# Side-chain substitutions in a minibinder against an EthD family reductase

The target is a bacterial reductase of the EthD family. Its binding site comprises a helical stretch and the loop that follows it.

Target sequence: MIRVLTLYPSKEGSKFNFDYYINKHMKLVRDRLGDSLLKDEVDQGLGTIEPGTPAPFQVVCHMWFNSMDEMRESMGTHGPELVADIPNYTDIVPVSQVSEISVS

Starting minibinder (79 residues): SRETMAEIRRRLGGPKAIYLILMLLLFAVLSKNISKEDVDLAERVAKALKEEGKGAPNQAEIDALADAVLAIVEAKRAQ

The binder's first helix presents Arg11 and Leu12 to the surface around target Pro87. Its second helix lays Lys16, Tyr19, Leu20, Met23, Leu24 and Phe27 along the target from Val93 back to Met75, and binder Ser31, in the next loop, meets target Gly76. All structures and effects described here are model predictions, untested by experiment.

## Trial 1: p.Leu20Trp and p.Ser31Gln

The pair p.Leu20Trp and p.Ser31Gln is predicted to impair binding severely. In the starting design, Leu20 sits against target Val83, Ile86 and Pro87, and Ser31 against target Gly76. The variant cannot be placed reliably. Tryptophan may be too bulky for this hydrophobic patch, although the glutamine could also contribute.

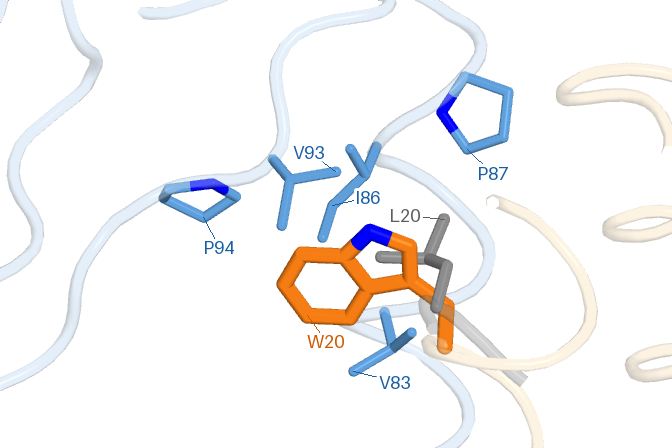
The p.Leu20Trp mutation (old side chain gray, new orange) beside target Val83, Ile86, Pro87, Val93 and Pro94 (blue). In every panel, a dashed line is a polar contact in that particular model; the description keeps to bonds found in a majority of the models.

## Trial 2: p.Leu24Phe and p.Leu30Val

With p.Leu24Phe and p.Leu30Val, predicted affinity decreases sharply. Binder Leu24 originally rests on target Pro80 and Val83, whereas Leu30 only grazes target Gly76. No dependable complex emerges; a poorly fitting ring and valine's low helix propensity are both possible causes.

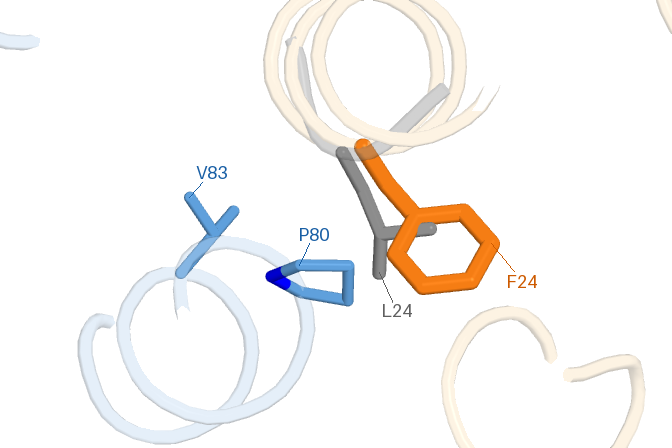
The p.Leu24Phe mutation beside target Pro80 and Val83.

## Trial 3: p.Leu26Tyr

The single mutation p.Leu26Tyr is expected to enhance affinity greatly and is carried forward. Neither side chain at this second-helix position makes lasting contact with the target, so the contacts do not explain the gain.

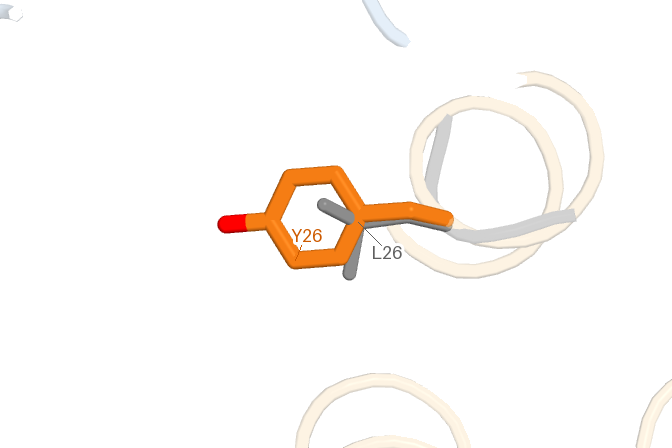
The p.Leu26Tyr mutation, with no target residue near enough to draw.

## Trial 4: p.Arg11Lys and p.Leu24Tyr

Combining p.Arg11Lys with p.Leu24Tyr leaves predicted affinity about level with the best design so far, and neither is kept. Lysine preserves arginine's packing on target Pro87 and its hydrogen bond to Asn88, but not its bond to the Pro87 backbone. Binder Tyr24 retains target Pro80 while releasing Val83, and binder Ser31 leaves Gly76.

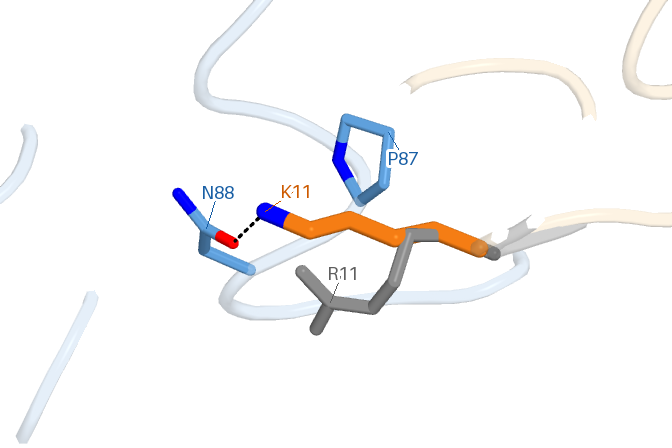
The p.Arg11Lys mutation beside target Pro87 and Asn88.

## Trial 5: p.Arg11Tyr and p.Leu12Pro

Together, p.Arg11Tyr and p.Leu12Pro are strongly disfavored by the calculation. They replace the arginine that bonds to target Pro87 and Asn88 and the leucine that lies against Pro87 and Asp91, and the binding mode becomes uncertain. Proline plausibly distorts the first helix, and tyrosine may be unable to reproduce arginine's bonds.

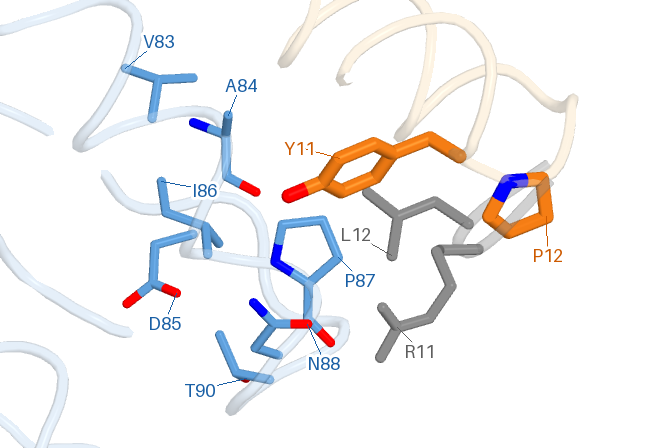
The p.Arg11Tyr and p.Leu12Pro variant laid onto the earlier pose, near target residues including Ile86, Pro87 and Asn88.

## Trial 6: p.Thr4Lys and p.Leu30His

Introducing p.Thr4Lys and p.Leu30His is expected to reduce affinity. Binder Thr4 merely brushes target Ala84, whereas lysine reaches Pro80, Glu81 and Ala84. Binder His30 settles on target Arg72, which leucine hardly reached, and binder Ile8 gains contact with Ala84. These added contacts do not account for the decline.

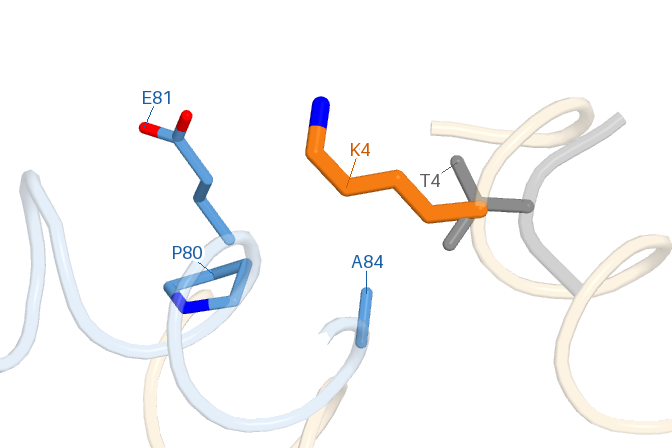
The p.Thr4Lys mutation beside target Pro80, Glu81 and Ala84.

## Trial 7: p.Tyr19Thr and p.Leu20Phe

The combination of p.Tyr19Thr and p.Leu20Phe is computed to be highly unfavorable. Binder Tyr19 previously covered target Val93, and Leu20 the Val83, Ile86 and Pro87 patch; the variant has no well-defined placement. As in trial 1, an aromatic ring may crowd position 20, but neither trial isolates that effect.

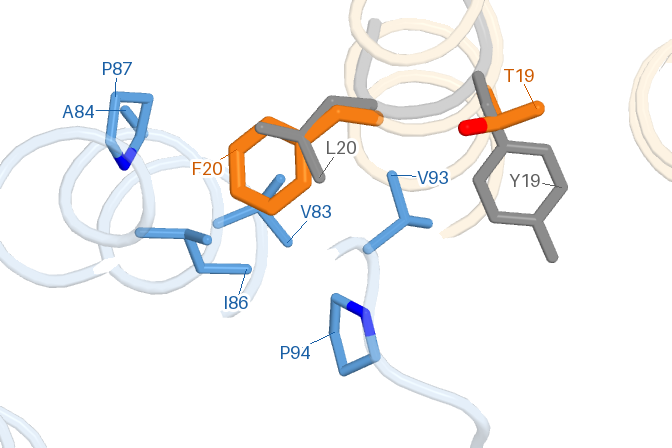
The p.Tyr19Thr and p.Leu20Phe variant laid onto the earlier pose, near target residues including Val83, Ile86, Pro87 and Val93.

## Trial 8: p.Arg11Glu and p.Lys32Arg

With p.Arg11Glu and p.Lys32Arg, predicted affinity falls steeply, and the model finds no trustworthy complex. Binder Lys32 lies against target Glu73, and arginine conserves its charge. Glutamate at position 11 is the likelier cause on chemical grounds, since it reverses the charge and cannot donate a hydrogen bond to the target backbone.

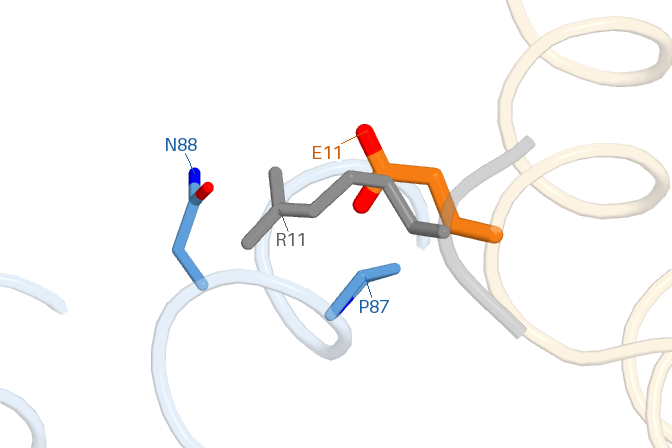
The p.Arg11Glu mutation beside target Pro87 and Asn88.

## Trial 9: p.Leu24Tyr and p.Ser31Asn

Pairing p.Leu24Tyr with p.Ser31Asn is predicted to improve binding, and both are retained. Tyrosine again keeps target Pro80 without Val83, while asparagine maintains the Gly76 contact. Binder Leu12 loses target Pro87, and Lys16 its hydrogen bond to the Asp91 backbone. The contacts offer no clear explanation, and neither mutation can be credited alone.

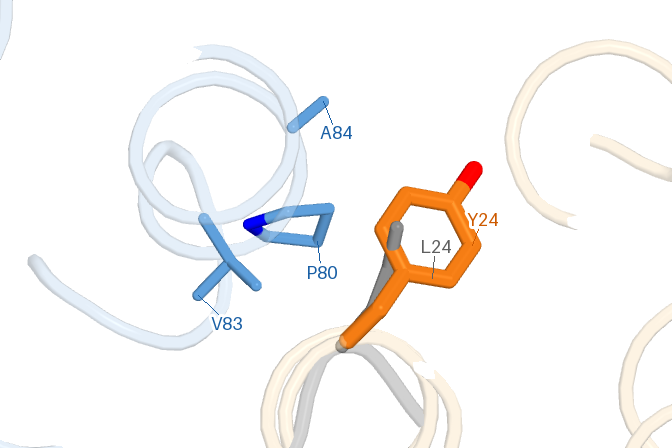
The p.Leu24Tyr mutation beside target Pro80, Val83 and Ala84.

## Trial 10: p.Arg11His and p.Lys16Trp

The mutations p.Arg11His and p.Lys16Trp are expected to reduce affinity markedly. Where lysine touched only target Val93, tryptophan also covers Ile86, Asp91 and Ile92 and bonds to the Asp91 backbone; binder Leu12 also regains Pro87. Histidine, however, scarcely reaches target Pro87 and Asn88. The lost hydrogen bonds at position 11, or the removal of positive charge, may outweigh the new packing.

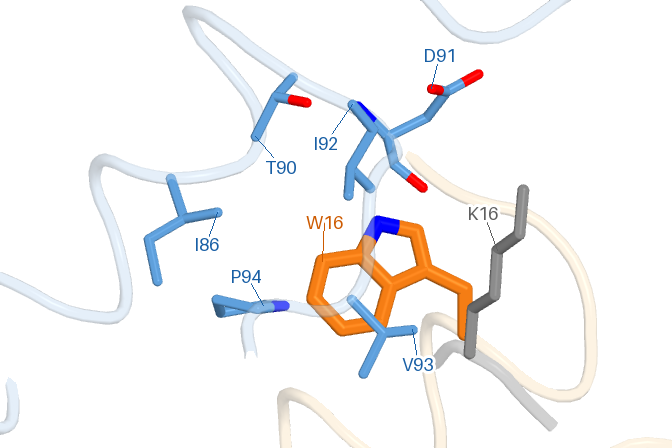
The p.Lys16Trp mutation beside target Ile86 and Thr90 through Pro94.

## Trial 11: p.Lys16His and p.Phe27Ala

Applying p.Lys16His and p.Phe27Ala is predicted to impair binding greatly, leaving no reliable binding mode. Binder Phe27 spans target Met75, Gly79, Pro80 and Val83, a surface that alanine is probably too small to cover. Replacing Lys16, next to target Val93, may add to the loss.

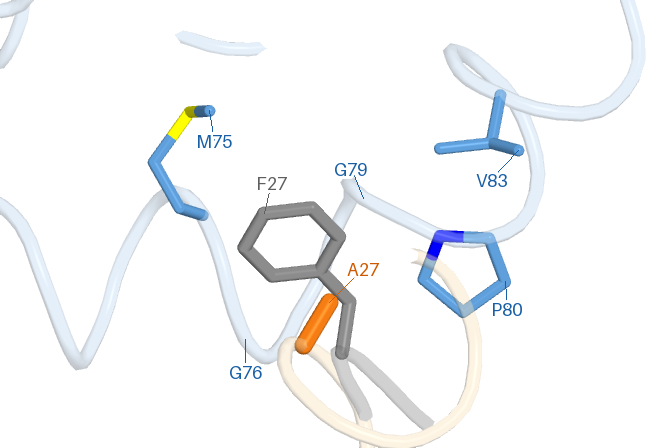
The p.Phe27Ala mutation beside target Met75, Gly76, Gly79, Pro80 and Val83.

## Trial 12: p.Ser1Met and p.Tyr19Ala

The pair p.Ser1Met and p.Tyr19Ala is favored by the calculation and joins the best design so far. Position 1 has no persistent target contact before or after, and Ala19 still touches target Val93. Binder Lys16 now forms a salt bridge with target Asp91, Met23 reaches target Pro94, and Leu12 trades Asp91 for Pro87. The smaller residue may let the helix settle against the target loop, although its effect is not isolated.

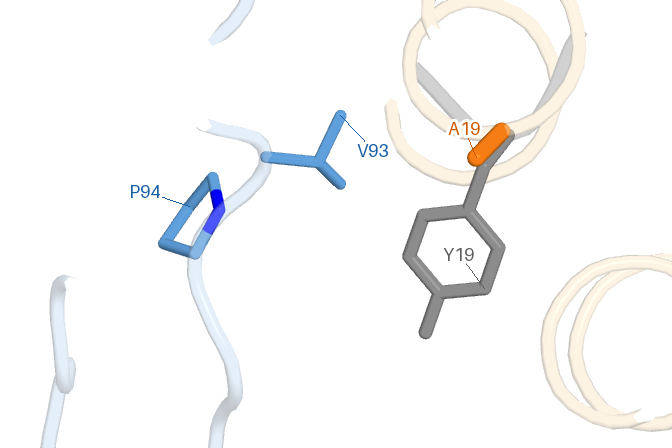
The p.Tyr19Ala mutation beside target Val93 and Pro94.

## Trial 13: p.Lys16Glu and p.Lys32Pro

Together, p.Lys16Glu and p.Lys32Pro are computed to be very unfavorable. The binder adopts a different pose, in which neither new residue holds onto the target. Glutamate removes the salt bridge and would presumably repel target Asp91. Proline replaces a lysine that only skims target Glu73, but it may reshape the binder's loop.

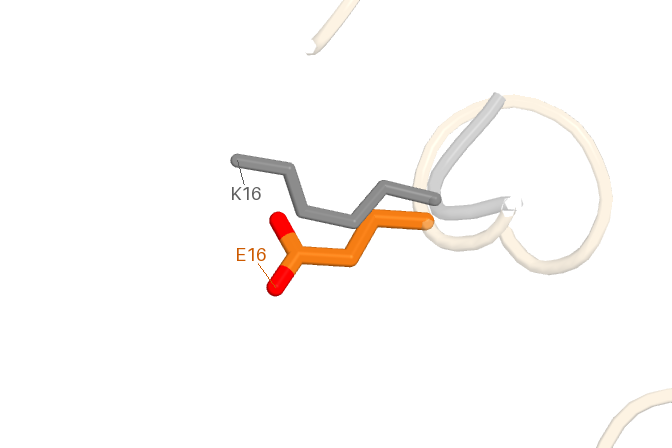
The p.Lys16Glu mutation, with the old binder laid onto the new pose and no target residue near enough to draw.

## Trial 14: p.Arg11Lys

Alone, p.Arg11Lys is computed to be roughly neutral and is not adopted. Lysine again keeps the packing on target Pro87 and the hydrogen bond to Asn88, while binder Leu12 recovers Asp91. Arginine's extra bond to the Pro87 backbone therefore appears dispensable.

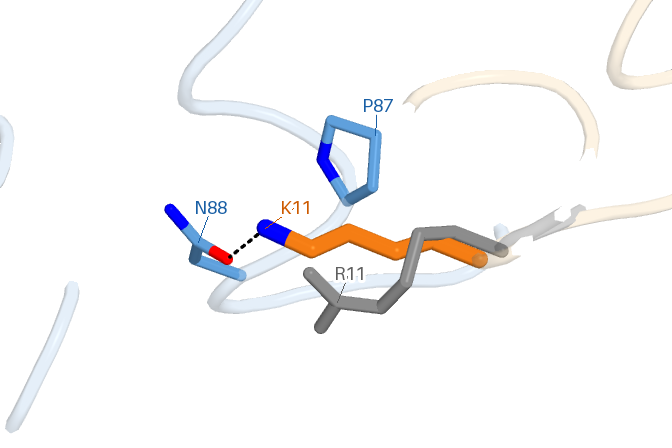
The p.Arg11Lys mutation beside target Pro87 and Asn88.

## Trial 15: p.Tyr24Leu and p.Phe27Tyr

The reversion p.Tyr24Leu with p.Phe27Tyr leaves predicted affinity essentially unchanged, and neither is kept. In this background, either residue at position 24 contacts target Pro80 and Val83. Binder Tyr27 covers the same surface as phenylalanine, suggesting room for a hydroxyl, and Leu12 regains target Asp91.

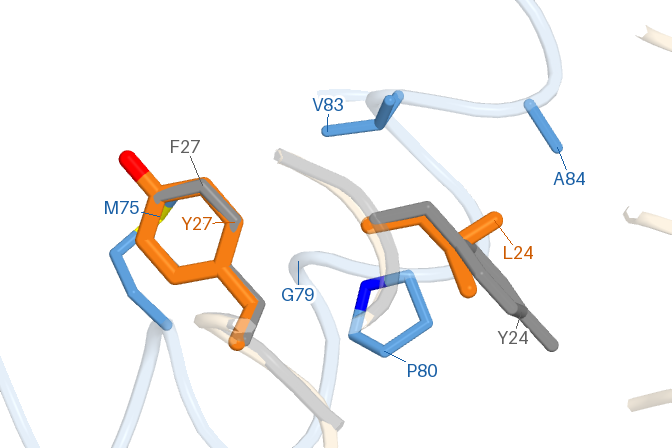
The p.Phe27Tyr and p.Tyr24Leu mutations beside target Met75, Gly79, Pro80, Val83 and Ala84.

## Trial 16: p.Phe27Gln

The mutation p.Phe27Gln is strongly disfavored by the calculation. Glutamine keeps target Gly79 and Pro80 but loses Met75 and Val83, and binder Met23 and Tyr24 also part from Val83. A flexible polar chain seems a poor substitute for a flat ring over this nonpolar surface.

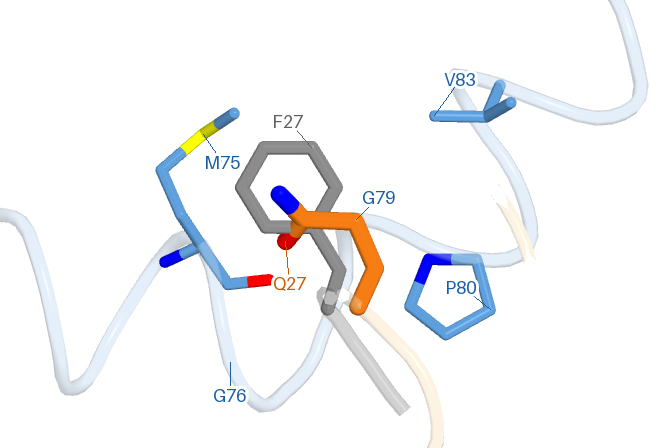
The p.Phe27Gln mutation beside target Met75, Gly76, Gly79, Pro80 and Val83.

## Trial 17: p.Arg2Ile

With p.Arg2Ile, no appreciable change in affinity is expected, and the mutation is not retained. Consistent with this, neither residue engages the target steadily.

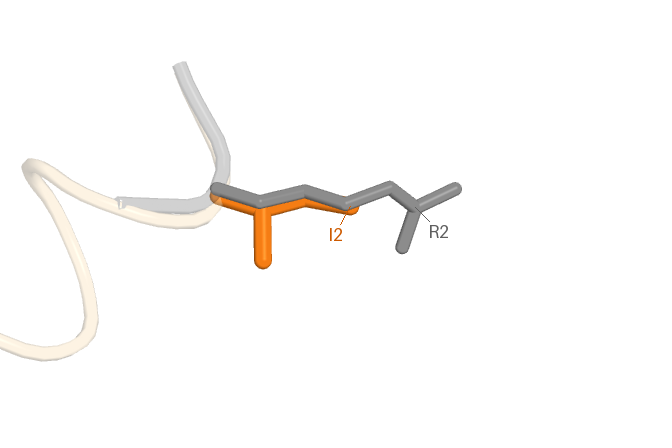
The p.Arg2Ile mutation, with no target residue near enough to draw.

## The final design and the target's preferences

The best design overall is that of trial 12, carrying p.Ser1Met, p.Tyr19Ala, p.Leu24Tyr, p.Leu26Tyr and p.Ser31Asn. It is predicted to bind far better than the start, through a confidently modelled interface.

Final sequence: MRETMAEIRRRLGGPKAIALILMYLYFAVLNKNISKEDVDLAERVAKALKEEGKGAPNQAEIDALADAVLAIVEAKRAQ

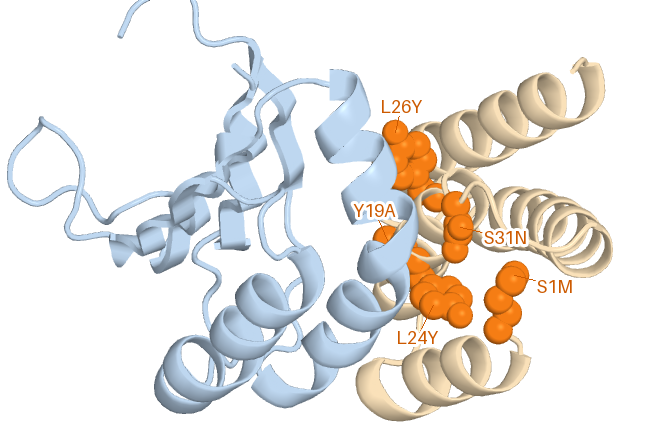
The final complex, with the target pale blue, the binder pale orange and side chains that differ from the start as orange spheres.

The predictions favor a hydrophobic helix face centered on target Val83. It carries an aromatic ring at binder position 27, leucine at 20, methionine at 23, and leucine or tyrosine at 24. Beside it, they favor arginine or lysine at 11 to bond with target Asn88, and lysine at 16 to pair with target Asp91. Tyrosine at 26 is strongly preferred despite lacking steady target contact, while alanine at 19 and asparagine at 31 are supported only as members of pairs.

The clearest substitution to avoid is glutamine at 27. On the less direct evidence of paired mutations, the predictions also disfavor alanine at 27, aromatic residues at 11 or 20, acidic residues at 11 or 16, and proline at 12 or 32.